Side-chain replacements in a nanobody designed against aryl-sulfate sulfotransferase

The target is aryl-sulfate sulfotransferase from Pseudomonadota: MCQIFTSAAPDLYASRARAIRLSGVATSLRLENIYWQALEEIGARDGLSVPQLVSRLHDELEQAGTLGDRANFTSFLRVTCTRYLQLQLQGLIPASPEVPIRTLDASAVLAGERRHAQRRQDKCSSRMDAARAA

The starting nanobody, numbered sequentially along its chain: EVQLVESGGGLVQAGGSLRLFCAASGFTLSNREIAWLRQAPGKRREWVALIYGEYMKTYADSVKDRFTISRDNAKNTVSLQMNSLKPEDTAIYFCARQVGRRLDLWGQGTQVTVSS

Backbone model:
């Protein structure tokens, strides 16, 4: 197990700053290369470059009023990359790169994600109950 | 002996409808990711519709609201209902099984021709 995680290519950890225009302002964003690679995959599915994807995500957060602290935007991007992989494993985003993300039914995806989150909470409560009974 | 077989193609006038079927033998379609793709003369093959997950469905922009993908587990078939057909829909239509990032099993295709 340890060798699988400890022998990862060093380039995956290396961080890289990229200048991306957000709301008309050139902004430097620093992420580890593994996240830039994931954003490239997500963007490519919809025919977007990484700067286009990132700018669009920023605009959507701003329009929804959920972009509070700009310092949290890089955290949002890392979470987005992880969520993308999780949603694929859950069968809520198809793995096929030919299927654009924009064609998916967002309400159905989000509802499915909530159901999986509820299943995790129920499992945790059951384990706690079993541990108390032991 | 694992197969997918398409049927239901043909010639139809613009504005008309067709229903394509994809029958599986040698395996069960339930819980499988099944795609419809199409290829027009001189164009790249393009994805049209996918049924995946428990009951998730998604469609290419060019066919959304006109085409409907459905699965019938009792008959072990997937179908594509195509309404309001346009000349641009003229193509060979394929069904395929998706496993991960790959389409690992294909039908032979069925021709759909939409005349103006």
């Amino acid at each position: 197990m340890c060798q699988i995680f400890t022998s990862a290519a060093p380039d995956l950890y290396a961080s890289r700053a990229r200048a991306i225009r957000l709301s008309g302002v050139a902004t430097s964003l620093r992420l580890e290369n593994i996240y830039w690679q994931a954003l490239e995959e997500i963007g490519a599915r919809d025919g977007l470059s990484v700067p286009q994807l990132v700018s669009r995500l920023h605009d959507e957060l701003e329009q929804a009023g959920t972009l509070g602290d700009r310092a949290n935007f890089t955290s949002f991007l890392r979470v987005t990359c992880t969520r993308y992989l999780q949603l694929q494993l859950q069968g809520l985003i198809p793995a096929s790169p030919e299927v654009p993300i924009r064609t998916l039914d967002a309400s159905a995806v989000l509802a499915g994600e909530r159901r999986h989150a509820q299943r995790r909470q129920d499992k945790c409560s059951s384990r706690m109950d079993a541990a108390r009974a032991a | 002996e694992v197969q997918l077989v398409e049927s239901g193609g043909g010639l139809v006038q613009a504005g008309g409808s067709l229903r394509l079927f994809c029958a599986a033998s040698g395996f069960t379609l339930s819980n499988r990711e099944i795609a419809w793709l199409r290829q027009a003369p001189g164009k790249r093959r393009e994805w049209v519709a996918l049924i995946y997950g428990e009951y998730m469905k998604t469609y290419a922009d060019s066919v959304k609201d006109r085409f409907t993908i459905s699965r019938d587990n009792a008959k072990n078939t997937v179908s594509l209902q195509m309404n309001s057909l346009k000349p641009e829909d003229t193509a060979i239509y394929f069904c395929a099984r998706q496993v991960g990032r790959r389409l690992d099993l294909w039908g032979q295709g069925t021709q759909v021709t939409v005349s103006s």

All structures and binding outcomes here are computed predictions, and none has been checked by experiment.

1. G53S leaves predicted affinity about the same. Glycine at this CDR2 position only grazes target G91, and serine does likewise. The added hydroxyl finds no hydrogen-bond partner on the target, and the starting design remains the parent sequence.

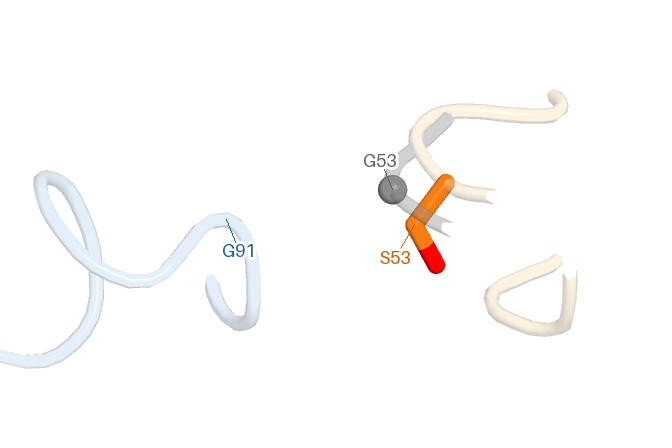
G53S beside target G91, with the old side chain in gray, the new one in orange and the target in blue. Only one of the repeated predictions is pictured each time, with dashes for its possible hydrogen bonds; the description keeps to bonds found in a majority of the models.

2. Q98Y, in CDR3, is computed to be favorable. Glutamine hardly reaches target S96, whereas tyrosine rests against it and hydrogen-bonds to target E98, probably helped by its broad ring and longer reach. Elsewhere, binder E33 gains contact with target P94 and a hydrogen bond to the A95 backbone, and binder M56 meets target L92. This candidate becomes the parent sequence.

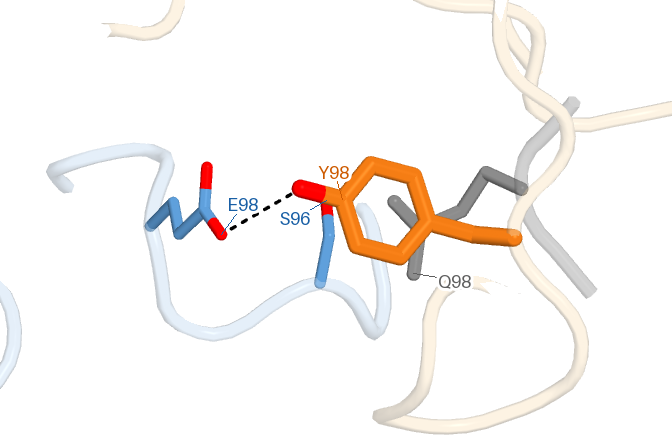
Q98Y with target S96 and E98.

3. With L50F+T58I, both in CDR2, predicted affinity is lower. Phenylalanine trades leucine's contact with target P94 for S96 and V99. Isoleucine lies against target V99, T103 and L104 but cannot make threonine's hydrogen bonds to T103. Binder W47 gains a hydrogen bond to the target E98 backbone while losing T103, and binder Y52 and D61 lose their polar links to target L92 and R102. The extra bulk may shift the interface, though neither replacement can be blamed alone. Both are dropped.

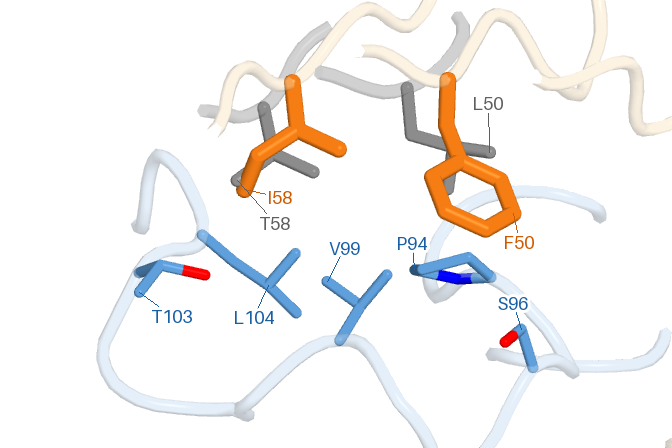
L50F+T58I with target P94, S96, V99, T103 and L104.

4. G53F is computed to be roughly neutral. The ring reaches target L92, where glycine only brushed G91. However, binder M56 loses L92, and binder E33 loses its hydrogen bond to the target A95 backbone. The gain and losses may cancel, and G53 stays.

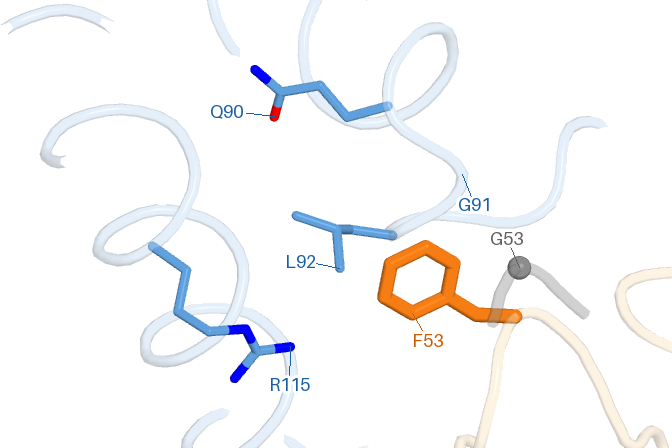
G53F with target Q90, G91, L92 and R115.

5. Y55W, in CDR2, makes little difference to predicted affinity. Tyrosine has no consistent partner on the target, while tryptophan leans against target A108 and R115. The contacts do not explain why this added surface brings no benefit, and the parent sequence is unchanged.

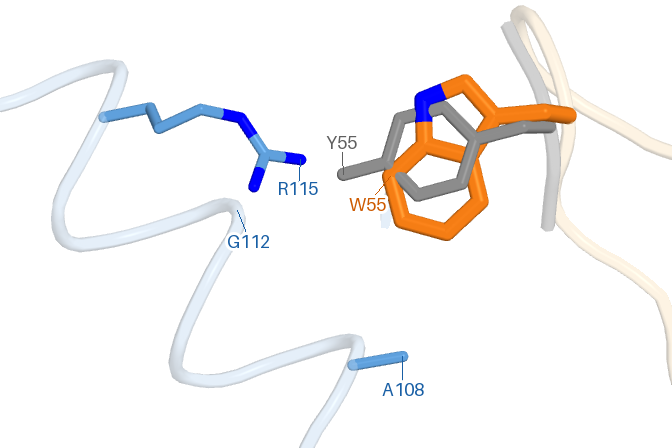
Y55W with target A108, G112 and R115.

6. Y52I is computed to be unfavorable. This CDR2 tyrosine lies along the target loop from G91 to P94 and hydrogen-bonds to the L92 backbone. Isoleucine keeps only G91 and P94, and binder M56 loses target L92 and A108. A short, branched side chain with no hydroxyl seems a poor match for this loop, so Y52 is retained.

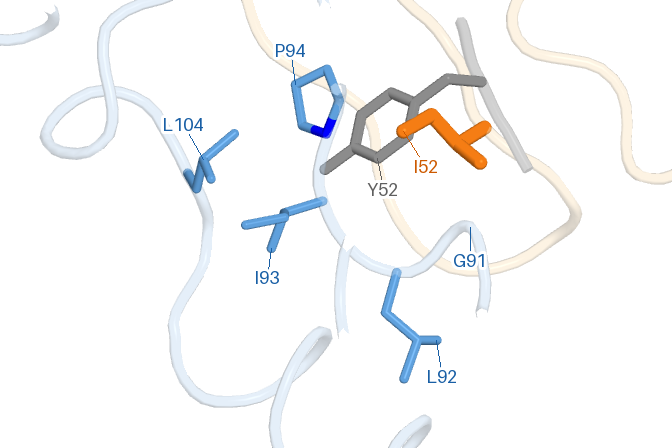
Y52I with target G91 through P94 and L104.

7. Predicted affinity holds about level with Y55L. Neither tyrosine nor leucine makes lasting contact with the target, so removing the ring apparently costs little. The replacement is not carried forward.

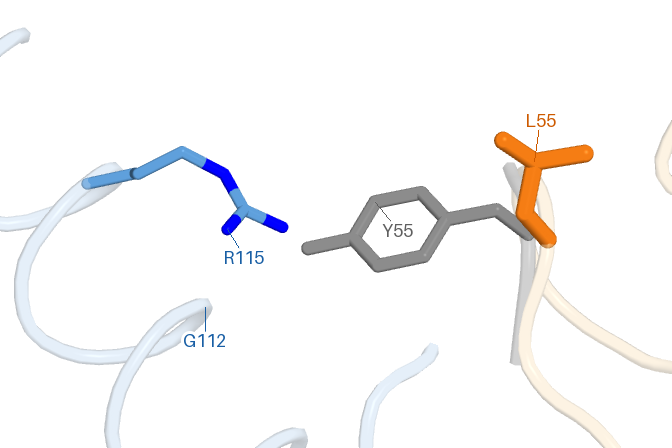
Y55L with target G112 and R115.

8. For L50I+R101K, predicted affinity is higher. In CDR2, isoleucine contacts target V99 where leucine contacted P94. In CDR3, lysine preserves arginine's salt bridge to target E41 but gives up contact with P97. Binder framework residue R45 also gains a salt bridge to target E98. This candidate alone cannot divide the credit between the replacements, and both enter the parent sequence.

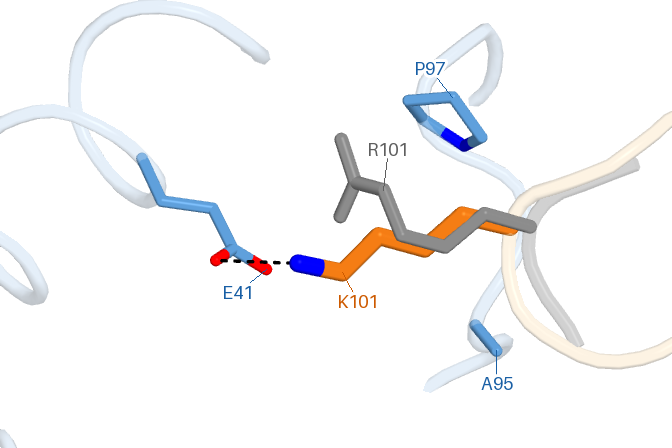
R101K with target E41, A95 and P97.

9. Y52K+G100P is computed to be strongly unfavorable. In the parent sequence, Y52 covers target G91 through P94, and G100 in CDR3 skims target A95 and S96. The candidate cannot be placed reliably on the target, so there are no new contacts to interpret. Losing the ring, constraining CDR3 with proline, or both could be responsible, and neither replacement is kept.

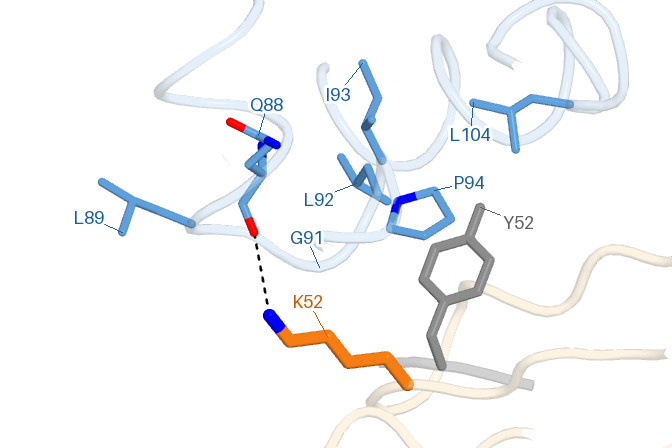
Y52K with target residues including G91, L92, I93 and P94.

10. G53R+Y98M gives much lower predicted affinity and is discarded. Again, no trustworthy bound arrangement emerges. Methionine cannot reproduce the tyrosine hydroxyl's bond to target E98, and arginine adds bulk and charge near target G91. Either is a plausible cause, but their effects are not separated.

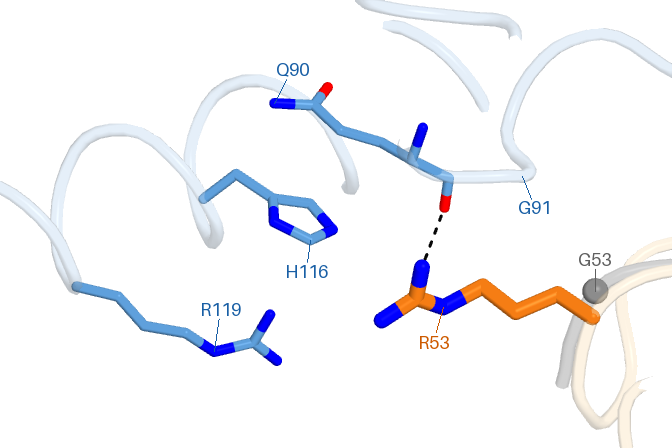
G53R with target Q90, G91, H116 and R119.

11. V99E, in the binder's CDR3, is essentially neutral for predicted binding. Neither side chain engages the target consistently, which may be why the new charge is tolerated. Binder Y55 picks up a hydrogen bond to target R115 without evident benefit, and the parent sequence stands.

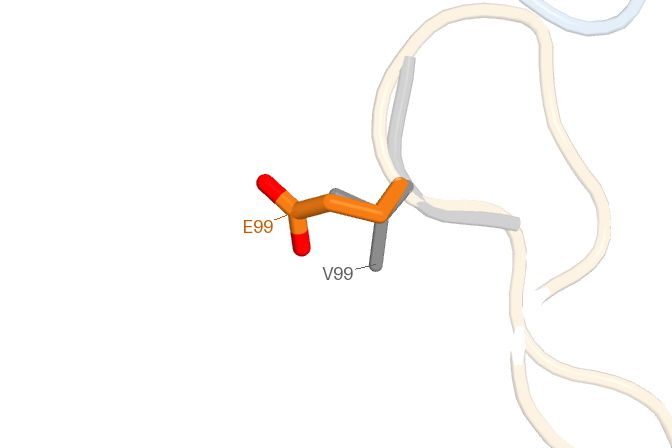
V99E in the binder, with no target residue near enough to draw.

12. With Y52M, predicted affinity is far lower. Methionine still touches target G91 through P94, but the hydrogen bond to the L92 backbone is gone. Binder E33, W47 and M56 lose packing with target A95, T103 and A108, respectively, while binder W47 and Y55 gain contacts with target E98 and R115. Hydrophobic coverage alone appears insufficient here, and tyrosine stays.

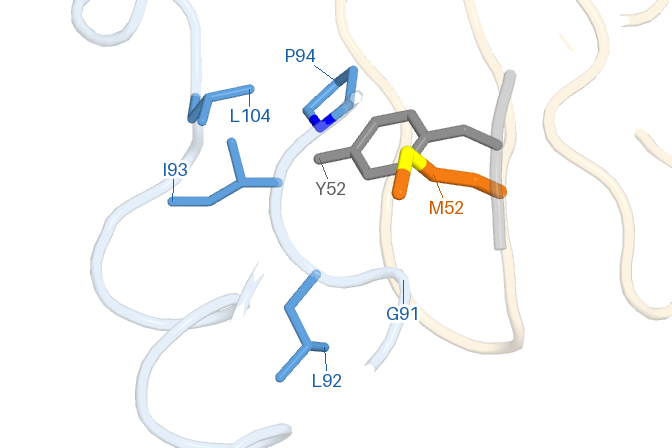
Y52M with target G91 through P94 and L104.

13. E33F, in CDR1, is computed to be highly unfavorable. Glutamate sits against target P94 and A95 and hydrogen-bonds to the backbone of A95 and S96, whereas phenylalanine retains only P94. Binder R45 also loses its salt bridge to target E98, and new contacts from binder W47 and K101 do not compensate. This stretch of target backbone probably needs a hydrogen-bond acceptor, so E33 is kept.

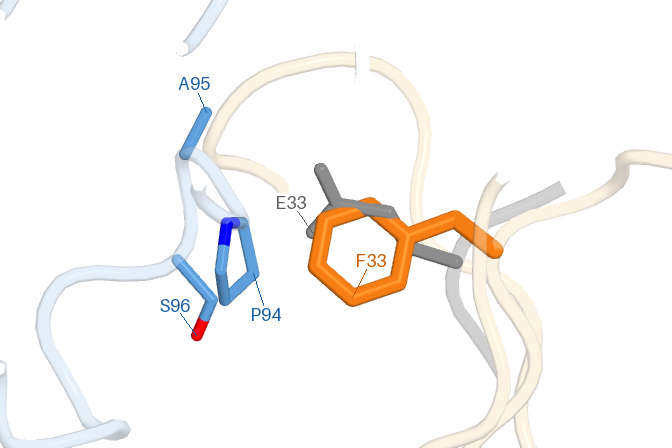
E33F with target P94, A95 and S96.

14. Y98H scarcely moves predicted affinity. Histidine stays against target S96 and hydrogen-bonds to it, in place of tyrosine's bond to target E98. The salt bridge from binder R45 to target E98 also disappears. Another polar ring seems able to do a comparable job, though the parent sequence keeps Y98.

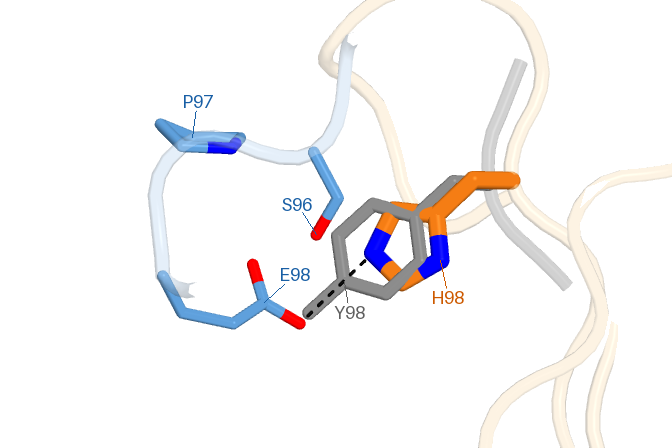
Y98H with target S96, P97 and E98.

15. T58A is computed to be favorable and joins the parent sequence. Threonine hydrogen-bonds to the side chain and backbone of target T103 and contacts L104, while alanine only lightly touches V99, T103 and L104. The contacts do not explain the gain. Possibly a smaller residue relieves crowding, or those hydrogen bonds did not repay the cost of removing water from the hydroxyl.

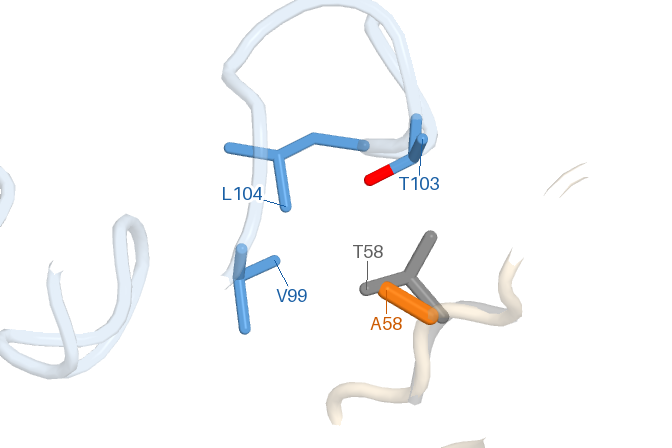
T58A with target V99, T103 and L104.

16. Predicted affinity is lower with G100V. Glycine's faint contact with target A95 and S96 gives way to no lasting contact from valine, although binder E33 gains a hydrogen bond to target S96 and binder K101 reaches target A95. CDR3 may need glycine's backbone freedom, which would also fit the earlier candidate containing G100P. Glycine remains.

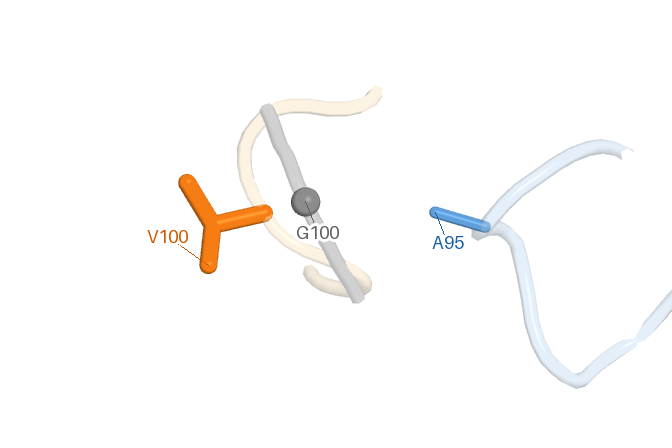
G100V with target A95.

17. Y52M, now in the parent sequence carrying A58, is again computed to be strongly unfavorable. Methionine touches target G91, I93 and P94 but loses both packing and hydrogen bonding with L92. Binder M56 loses target L92 and A108, and binder E33 loses its bond to the target S96 backbone. New contacts from binder I50 and Y55 fail to offset this, and the candidate is set aside.

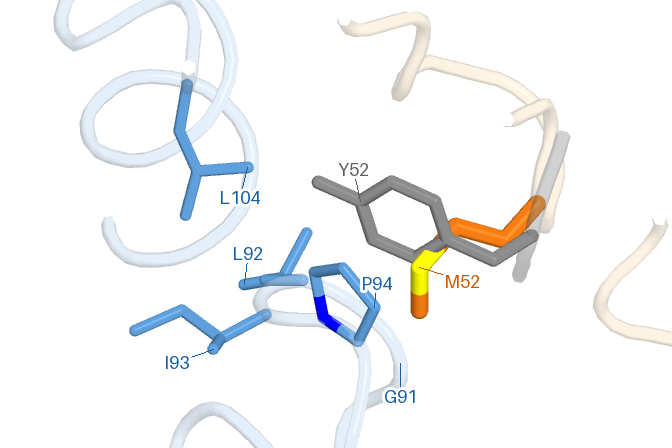
Y52M beside target G91, L92, I93, P94 and L104.

18. I50L, restoring the original residue, lowers predicted affinity, so I50 stays. Leucine touches both target P94 and V99, whereas isoleucine contacts only V99, so the preference may reflect shape rather than extent of contact. This reversal isolates position 50 and suggests that isoleucine contributed to the gain from L50I+R101K. The effect of R101K alone remains unknown.

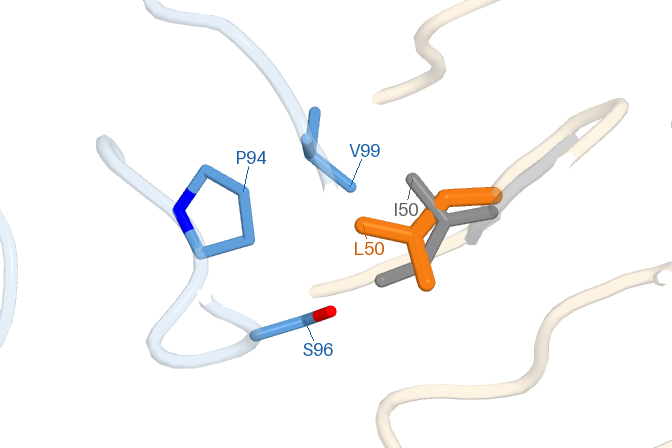
I50L with target P94, S96 and V99.

The best design overall carries L50I+T58A+Q98Y+R101K, with a confidently modelled interface and much higher predicted affinity than the start: EVQLVESGGGLVQAGGSLRLFCAASGFTLSNREIAWLRQAPGKRREWVAIIYGEYMKAYADSVKDRFTISRDNAKNTVSLQMNSLKPEDTAIYFCARYVGKRLDLWGQGTQVTVSS

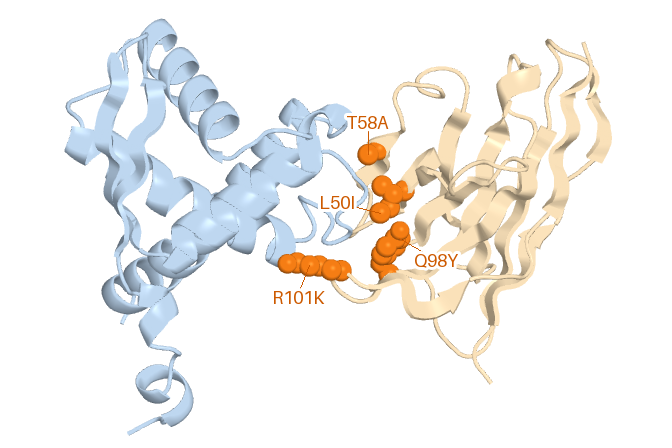
The whole final complex, with the target in pale blue, the binder in pale orange and side chains that differ from the start as orange spheres.

The predictions favor a binder that follows the target loop from G91 to P100 and hydrogen-bonds to its backbone. Binder Y52 supplies an aromatic ring and a bond to target L92, while binder E33 supplies acceptors for target A95 and S96. A polar ring suits binder position 98, with tyrosine and histidine performing similarly. Isoleucine is preferred over leucine at binder position 50, alanine over threonine at 58, and glycine over valine at 100.

Around this core, the best model has salt bridges from binder K101, D61 and R45 to target E41, R102 and E98, respectively. Binder W47 covers target V99, P100 and T103, and binder M56 covers target L92, A108 and V109. None of these binder residues is varied alone, so their individual importance is uncertain.

The predictions argue most strongly against replacing binder Y52 or E33 with purely hydrophobic side chains, and they also disfavor adding bulk at positions 50 and 58 together. The single replacements tried at binder positions 53, 55 and 99 change little, even when they add contacts. Against this target, predicted affinity appears to depend more on side-chain shape and hydrogen bonds to that loop's backbone than on touching more residues.